# Reading a nanobody interface on a Planococcaceae rRNA methyltransferase

This site poses a mixed chemical problem. Its helices expose methionine, leucine and alanine side chains, but carboxylates sit right beside them, with lysine and arginine near the edges. A binder has to cover the greasy surface without stranding charged groups that would rather stay in water.

The target is an rRNA methyltransferase from Planococcaceae, possibly just one domain of it: MWVSHNGKLVHMKDASRHRYKTYIKEDVLANLKELAAAHHTEVGYLLENGVMHLLEEDALTLPKQPRCAKKEFRTTMDAALFNTLTARAKQLGVPINRLLQEAVHYIDIGTVKRKDYRYRIESLK

The starting binder is a 116-residue nanobody: EVQLVESGGGQVETGGSLRLSCQASGSLFSLNHVAWFRQRPGKEREFVATILKRDDRTTYGSSVKGRFTISRDNAKSTVYLQMNSLKPEDTAVYYCYAFSPSGTSWGQGTQVTVSS

Co-folded model of the target and the binder:
Amino acid sequence: MWVSHNGKLVHMKDASRHRYKTYIKEDVLANLKELAAAHHTEVGYLLENGVMHLLEEDALTLPKQPRCAKKEFRTTMDAALFNTLTARAKQLGVPINRLLQEAVHYIDIGTVKRKDYRYRIESLK
Amino acid sequence: EVQLVESGGGQVETGGSLRLSCQASGSLFSLNHVAWFRQRPGKEREFVATILKRDDRTTYGSSVKGRFTISRDNAKSTVYLQMNSLKPEDTAVYYCYAFSPSGTSWGQGTQVTVSS
Repeated sequence: MWVSHNGKLVHMKDASRHRYKTYIKEDVLANLKELAAAHHTEVGYLLENGVMHLLEEDALTLPKQPRCAKKEFRTTMDAALFNTLTARAKQLGVPINRLLQEAVHYIDIGTVKRKDYRYRIESLK
Repeated sequence: EVQLVESGGGQVETGGSLRLSCQASGSLFSLNHVAWFRQRPGKEREFVATILKRDDRTTYGSSVKGRFTISRDNAKSTVYLQMNSLKPEDTAVYYCYAFSPSGTSWGQGTQVTVSS
């Protein structure tokens, strides 16, 4: 991770981001990668956007899902948002990964961060 | 973009209390999820507490759970951090942080010093 220190970019841990892994159906992940490319964003930003909107829902109905082949995907999310997601999963009595998978249905592509957002901000210093 | 200004920091004795305020201006505050982070001397910035734009969902870091309470007043565009039972290890610069799907904002920080 790159941060500004005395006007210089240095590599250090960004406390605002939380690293996580999730398990996504292979076809869903492929579609997310295509969507990210088409909209100049990252799969991690898409999932983050979906989680934000999911967490604003008062009532979630989470039907039991059948087993299916899933692919491990590693990314980051806003740390405060991830902590809130974890607490919500505990409140609902479900694995956090179940909410991450559900969040795909809540993505609002019109409000998602672009992949060059941090680069453009940091490079202007 | 939301601009954030923290206040309410200062010096307090161990066991004391402080209430931090985070005043927001600019864009639509009620759409932001808001958090407090802190940076202790010589340490990395760490998560303290979060509140969603709906104030029925809060989360706390393990070192502050039960002692700190986050709350919000949307009419005043303000988020609060009530800090009780303060310890010397709570000494830090406290930062307000706002997140929405489209962007993030940090405040400039407010110093909290807890003396023995």

Numbering runs sequentially along each chain, not by an antibody scheme. Every structure and binding effect here is computed, and however reasonable it looks, none has been measured. Each mutant is built on and compared with the best design so far, called the template. Mutations are always in the binder and come in groups, so individual effects are hard to separate.

## Asp55→Asn, Ser100→Arg, Ser102→Thr

This mutant is a poorer predicted binder than the starting design. In the template, Asp55 has no steady partner, Ser100 grazes target Met52 and Lys113, and Ser102 shares a backbone hydrogen bond with target Thr111. The mutant cannot be placed reliably, and these modest contacts do not explain why.

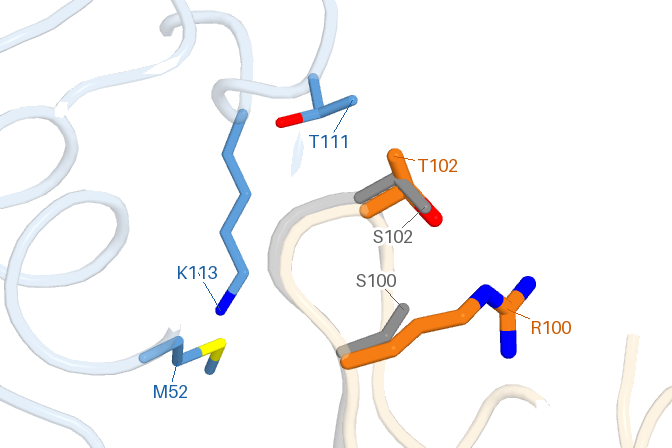
Ser102→Thr and Ser100→Arg near target Met52, Thr111 and Lys113, with old side chains gray, new ones orange and target residues blue. Dashes in these pictures mark polar contacts in a single prediction; a bond that most other predictions lack is treated as absent in the text.

## Arg54→Met, Pro101→Tyr, Thr104→Tyr

The result is a poorer predicted binder, with no dependable docking position. Methionine cannot reproduce Arg54's salt bridge to target Asp58. In CDR3, tyrosines replace the peripheral Thr104 and the compact Pro101, which rests against target Met52, His53 and Thr111. Lost charge and added bulk are both plausible causes.

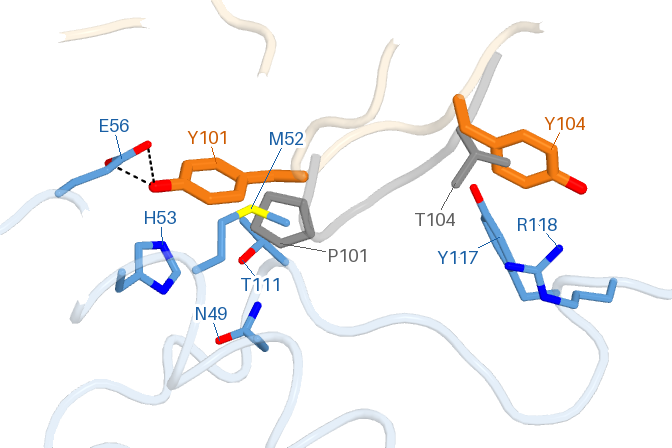
Pro101→Tyr and Thr104→Tyr, with target residues including Met52, His53, Thr111 and Tyr117.

## Lys53→Arg, Arg54→Thr, Pro101→Leu

These mutations give a poorer predicted binder whose placement is uncertain. Arginine preserves the charge that Lys53 pairs with target Glu56, but threonine gives up Arg54's pairing with Asp58. Leucine keeps position 101 hydrophobic while removing proline's backbone constraint, which may help shape CDR3.

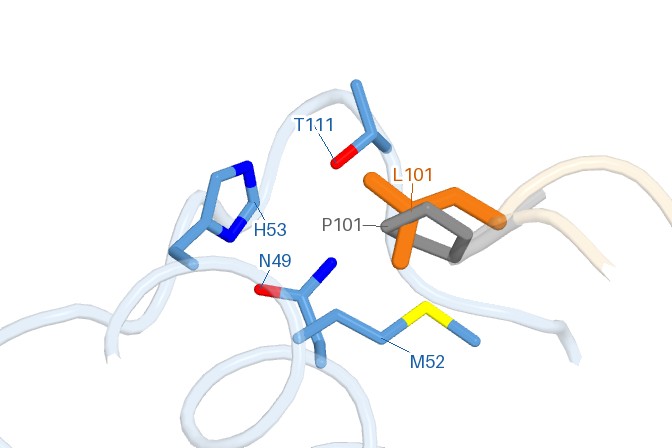
Pro101→Leu beside target Asn49, Met52, His53 and Thr111.

## Arg57→Thr, Thr59→Tyr, Phe99→Leu

The template stays, as this mutant is a poorer predicted binder. Removing Arg57 looks attractive because it lies near the target's like-charged Arg88. However, Thr59, which touches target Asn83, grows much larger, and leucine may not fill Phe99's place against target Met52, Asp78 and Leu81. No trustworthy complex emerges to settle the matter.

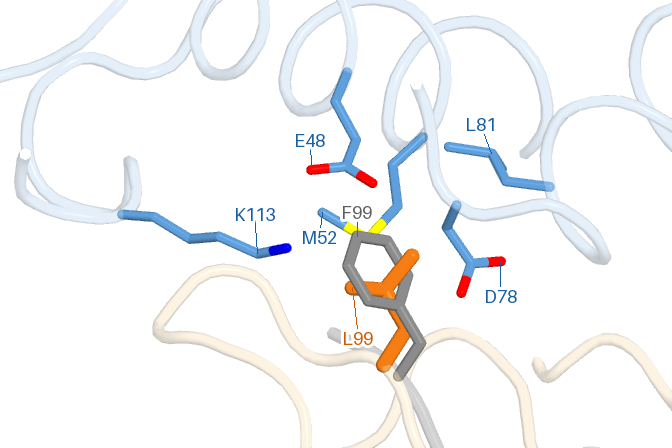
Phe99→Leu among target residues including Met52, Asp78 and Leu81.

## Arg57→Tyr, Phe99→His, Ser100→Asp

Here too the mutant is a poorer predicted binder, without a clear binding mode. Tyrosine removes the positive charge near target Arg88, but histidine offers a smaller, more polar ring to Met52 and Leu81, and aspartate adds a charge where Ser100 skims Met52. The CDR3 changes may suit that greasy surface badly.

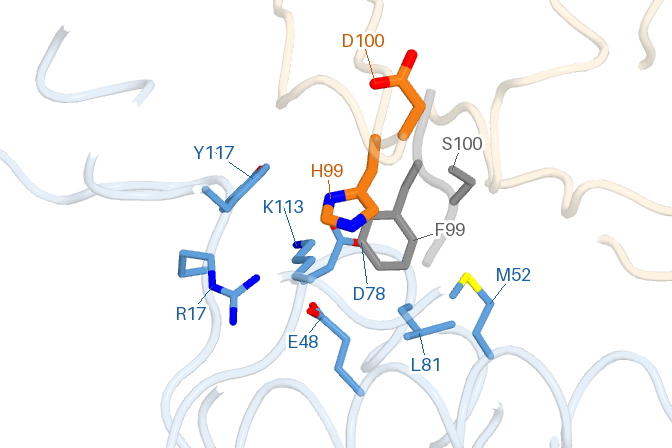
Phe99→His and Ser100→Asp, with target residues including Met52, Asp78, Leu81 and Lys113.

## Lys53→Ser, Asp55→Asn, Asp56→Gly

This combination is a better predicted binder and becomes the template. Ser53 trades lysine's salt bridge with target Glu56 for side-chain and backbone hydrogen bonds to the same residue. Asn55, in place of an unpartnered aspartate, bonds to the backbone of target Leu55 and Glu56. Gly56 has no steady contact, but removes a carboxylate that sat near target Asp58.

Elsewhere, Phe37 moves from target Ser16 to Ala79, Tyr97 reaches Ala80 and Arg57 leans on Arg88, while Arg54 loses its Asp58 salt bridge and Thr59 leaves Asn83. A reasonable inference is that shedding acidic groups lets CDR2 settle against an acidic stretch.

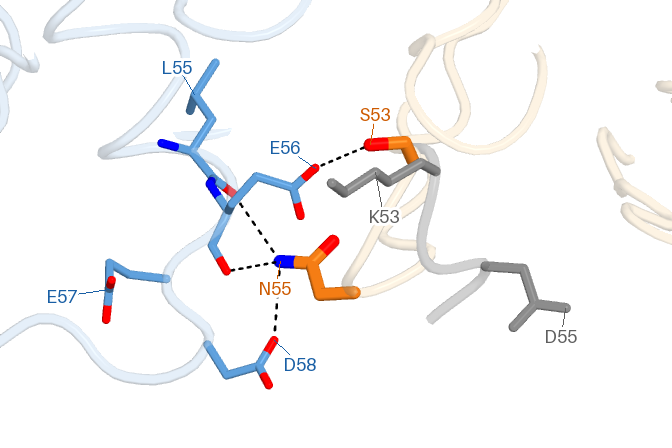
Asp55→Asn and Lys53→Ser by target Leu55, Glu56, Glu57 and Asp58, with the old binder laid onto the new pose.

## Arg54→Lys, Tyr97→Leu, Ser100→Lys

A much poorer predicted binder results, and its position is unresolved. Lysine keeps the charge of Arg54, which lies along target Glu56, but adds a new charge at the lightly engaged position 100. Leucine cannot replace Tyr97's hydrogen bond to target Asp78 and may fit less well against Ser16 and Ala80.

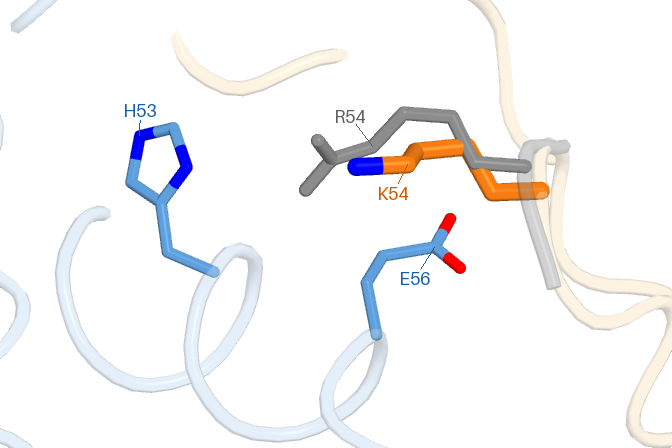
Arg54→Lys next to target His53 and Glu56.

## Thr59→Ile, Tyr97→Arg, Ser100→Ile

This mutant is also a far poorer predicted binder, with no credible complex. Isoleucine adds bulk where Thr59 meets target Thr84 and Ala87, and where Ser100 brushes Met52. Arg97 could in principle pair with target Asp78, but that site may need tyrosine's flat ring as well as a hydrogen-bond donor.

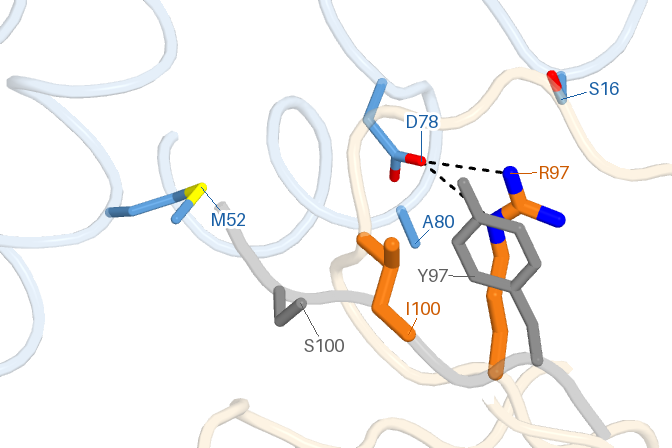
Tyr97→Arg and Ser100→Ile near target Ser16, Met52, Asp78 and Ala80.

## Asn32→Leu, Ser100→Arg, Ser102→Thr, Gly103→Leu

These four make a much better predicted binder, and all pass into the template. The contacts explain little of the gain. Position 32 in CDR1 has no steady partner before or after, and the three CDR3 positions remain marginal: Arg100 by target Met52, Thr102 by Thr111 and Tyr117, and Leu103 by Tyr117. Arg57 does gain a hydrogen bond to the backbone of target Leu55.

An effect on loop shape is possible. Ser100→Arg and Ser102→Thr also appear in the first mutant, so their value evidently depends on the surrounding sequence.

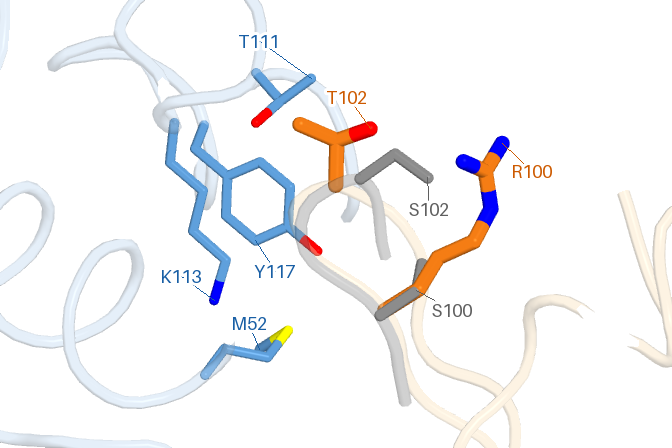
Ser102→Thr and Ser100→Arg alongside target Met52, Thr111, Lys113 and Tyr117.

## Leu52→Gly, Asn55→Tyr, Phe99→Tyr

The mutant is a far poorer predicted binder that finds no convincing position. Glycine deletes the side chain that Leu52 lays against target Leu55 and Glu56. Tyr55 replaces an amide that hydrogen-bonds to target Leu55, Glu56 and Asp58, while Tyr99 adds a hydroxyl to a ring seated among Met52, Asp78, Ala80 and Leu81. Any of these could be costly.

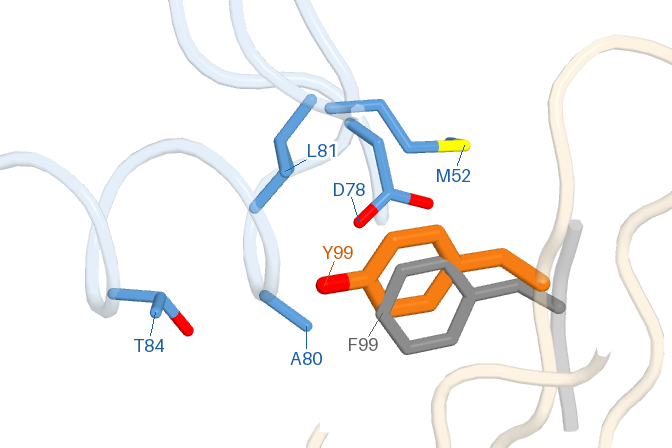
Phe99→Tyr amid target Met52, Asp78, Ala80, Leu81 and Thr84.

## Leu52→Gly, Arg54→Ser, Thr102→Glu, Leu103→Phe

Again the outcome is a much poorer predicted binder of uncertain placement. Leu52's hydrophobic contact goes, along with the salt bridge that Arg54 now makes to target Glu57. Positions 102 and 103 only skirt the target, making CDR2 the more obvious suspect, although the last gain warns against dismissing marginal residues.

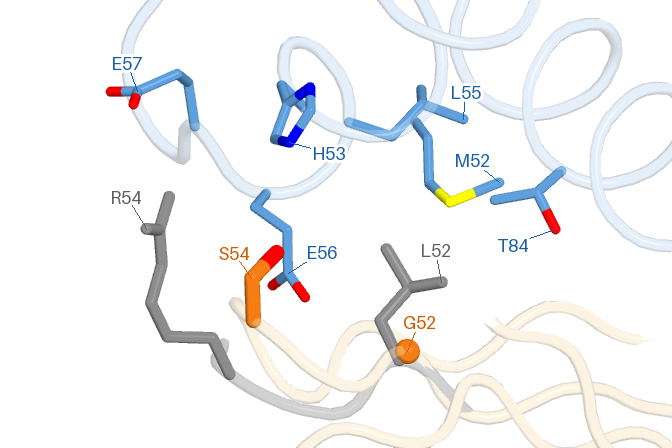
Arg54→Ser and Leu52→Gly near target Leu55, Glu56, Glu57 and Thr84, with the mutant laid onto the template's pose.

## Asn55→Tyr, Arg57→Trp, Pro101→Asn

This set yields a far poorer predicted binder. Tyr55 rests on target Asp58 but makes none of asparagine's hydrogen bonds. Trp57 only grazes the surface, where arginine bonded to the backbone of target Leu55 and Glu57. Binder residues 52 to 54 also lose contacts with Glu56.

Asn101 keeps touching target Thr111 and bonds to Asn49, but leaves Met52. New contacts from Arg100 to Glu56 and Thr102 to Lys113 apparently cannot offset the loosened CDR2.

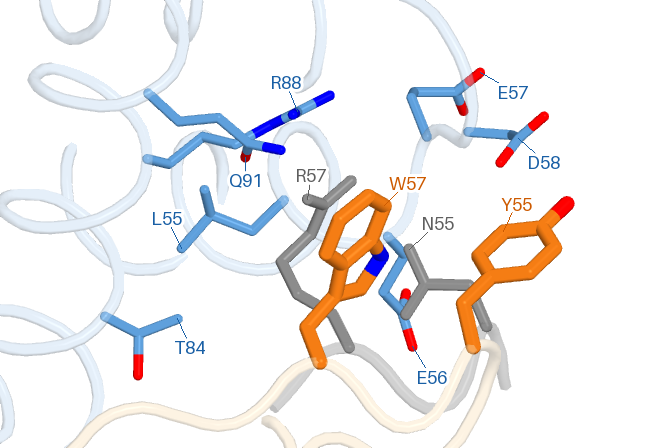
Arg57→Trp and Asn55→Tyr facing target Leu55, Glu56, Glu57, Asp58 and Arg88.

## Arg54→Glu, Arg57→Trp, Pro101→Thr

The mutant is a much poorer predicted binder and cannot be docked with confidence. Glu54 reverses a charge paired with target Glu57, probably turning attraction into repulsion. Tryptophan again replaces the hydrogen-bonding Arg57, and threonine replaces the proline ring that touches target Met52 and Thr111.

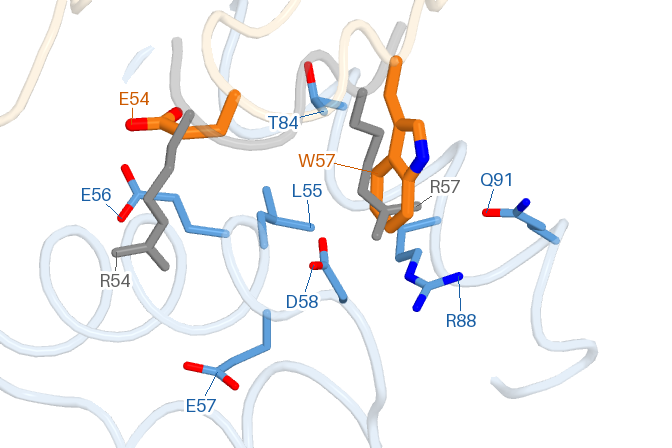
Arg57→Trp and Arg54→Glu with target residues including Glu56, Glu57, Asp58 and Arg88.

## Asn55→Lys, Arg100→Met, Thr104→His

This mutant is a better predicted binder and takes over as the template. Lys55 exchanges asparagine's hydrogen bonds for a salt bridge with target Asp58, a natural match for this acidic loop. Where Thr104 only brushed target Tyr117, His104 lies against it and hydrogen-bonds to it through side chain and backbone.

Met100, like the arginine before it, hardly meets target Met52. Leu52 gains contact with target Thr84, and Thr102 settles onto Thr111. The salt bridge and the Tyr117 contact may both contribute.

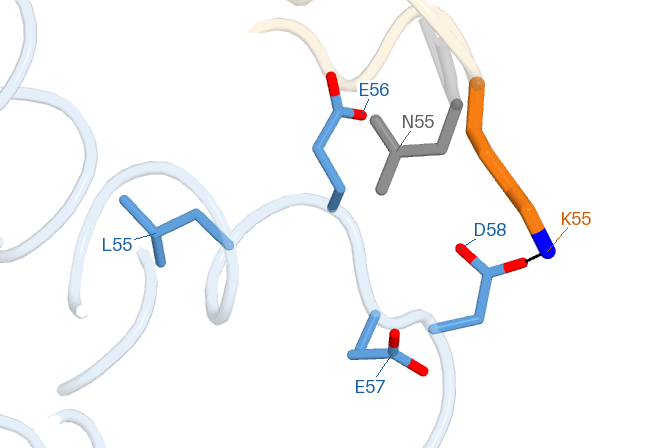
Asn55→Lys beside target Leu55, Glu56, Glu57 and Asp58.

## Lys55→Arg, Phe99→Tyr, Pro101→Ile

Together these produce a far poorer predicted binder, modelled in a different pose. Arg55 pairs with target Glu57 instead of Asp58. Tyr99 abandons the Met52 and Leu81 patch for target Leu35, Ile107 and Ile109, while Ile101 moves to Val28, Val104 and His105. The relocation suggests that the original fit is disrupted, so these fresh contacts are a poor guide for design.

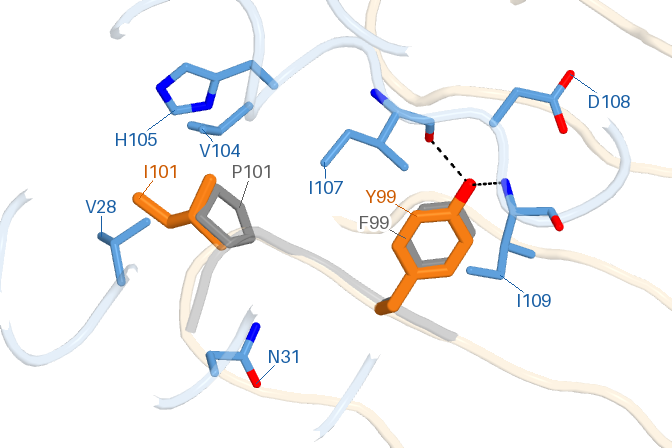
Phe99→Tyr and Pro101→Ile near target Val28, Val104, His105, Ile107 and Ile109, with the old binder laid onto the new pose.

## Ser53→His, Arg57→Asn, His104→Ile

The result is a much poorer predicted binder. His53 still bonds to target Glu56, but without Ser53's backbone bond. Asn57 has no steady partner, whereas arginine bonded to the target backbone and paired with Asp58. Ile104 touches target Ile121 and gives up Tyr117.

Arg54 also loses its bonds to Glu56 and Glu57, and Leu52 slips off Glu56, though His33 gains a bond there. Arg57's contacts probably outweigh any repulsion from target Arg88.

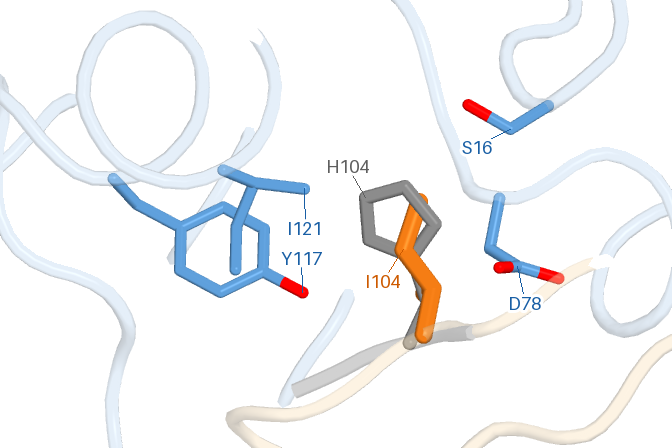
His104→Ile with target Ser16, Asp78, Tyr117 and Ile121.

## Arg54→Ile, Phe99→Ile, Pro101→Asn, Leu103→Phe

This is a far poorer predicted binder, lacking a reliable pose. Ile54 cannot pair with target Glu57, and both rings that cover target Met52, Phe99 and Pro101, are replaced at once. Those losses seem more likely causes than enlarging Leu103, which just skims target Tyr117.

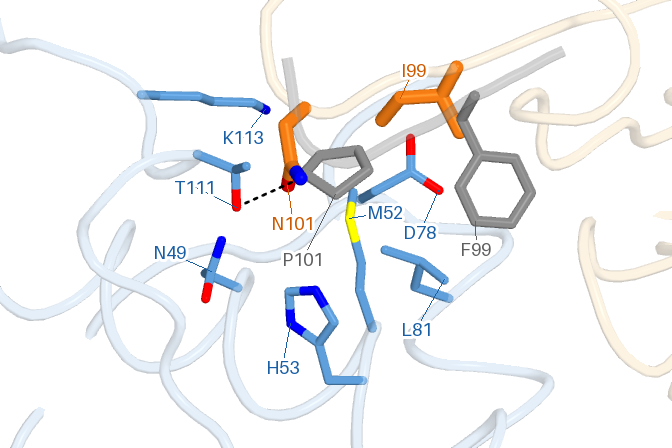
Pro101→Asn and Phe99→Ile around target Met52, Asp78, Leu81 and Thr111.

## Leu52→Ile, Ser53→Asn, Arg54→Gln, Phe99→Ser

The template holds against this much poorer predicted binder, whose placement is unclear. The CDR2 mutations look mild, but they reshape the residues lying along target Leu55 and Glu56 and remove the charge paired with Glu57. Serine also leaves most of Phe99's hydrophobic seat unfilled.

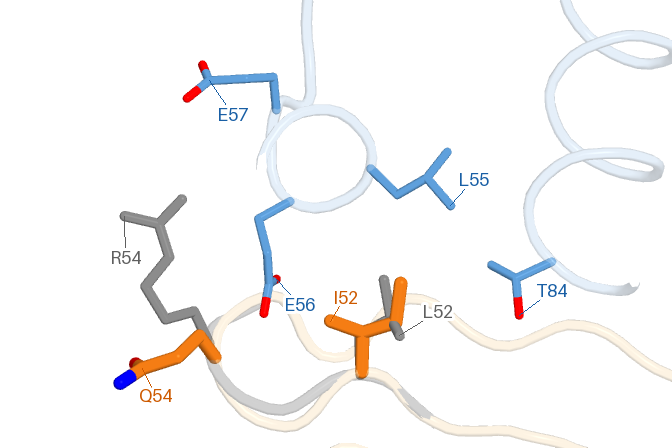
Arg54→Gln and Leu52→Ile by target Leu55, Glu56, Glu57 and Thr84, with the mutant laid onto the template's pose.

## The overall best design

The best design is the template established by Asn55→Lys, Arg100→Met and Thr104→His. Relative to the start, it carries Asn32→Leu, Lys53→Ser, Asp55→Lys, Asp56→Gly, Ser100→Met, Ser102→Thr, Gly103→Leu and Thr104→His. It is a far better predicted binder than the starting nanobody, with a confidently modelled interface.

Its sequence is: EVQLVESGGGQVETGGSLRLSCQASGSLFSLLHVAWFRQRPGKEREFVATILSRKGRTTYGSSVKGRFTISRDNAKSTVYLQMNSLKPEDTAVYYCYAFMPTLHSWGQGTQVTVSS

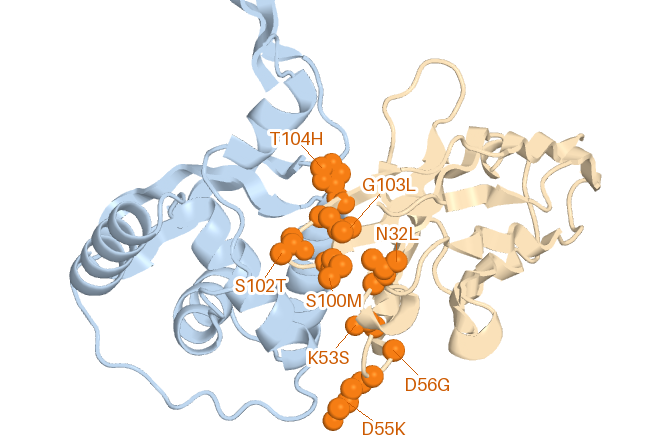
The whole final complex, with the target pale blue, the binder pale orange and side chains that differ from the start as orange spheres.

## What this target wants from a binder

The predictions favor a hydrophobic center with well-matched polar edges, though no mutation is tested alone. Binder Phe99 and Pro101 cover target Met52, with Phe99 also reaching Ala80 and Leu81. Tyr97 supplies a ring and a hydroxyl for target Asp78, and Leu52 covers target Leu55 and Thr84. Framework Phe37 and Phe47 extend this surface around target Ala80.

Along the target's Glu56, Glu57 and Asp58, the models prefer hydrogen-bond donors and positive charge: a small Ser53, then Arg54, Lys55 and Arg57, with glycine rather than aspartate at 56. At the other edge, His104 offers a polar ring to target Tyr117. Leu32, Met100, Thr102 and Leu103 accompany predicted gains, but their roles are less clear.

The predictions argue against acidic or bulky aromatic replacements in CDR2, and against removing Arg57 merely because target Arg88 is near. Every mutant that replaces Leu52, Arg54, Arg57, Thr59, Tyr97, Phe99 or Pro101 is a poorer predicted binder, even when the swap looks conservative, so keep those side chains and explore around them.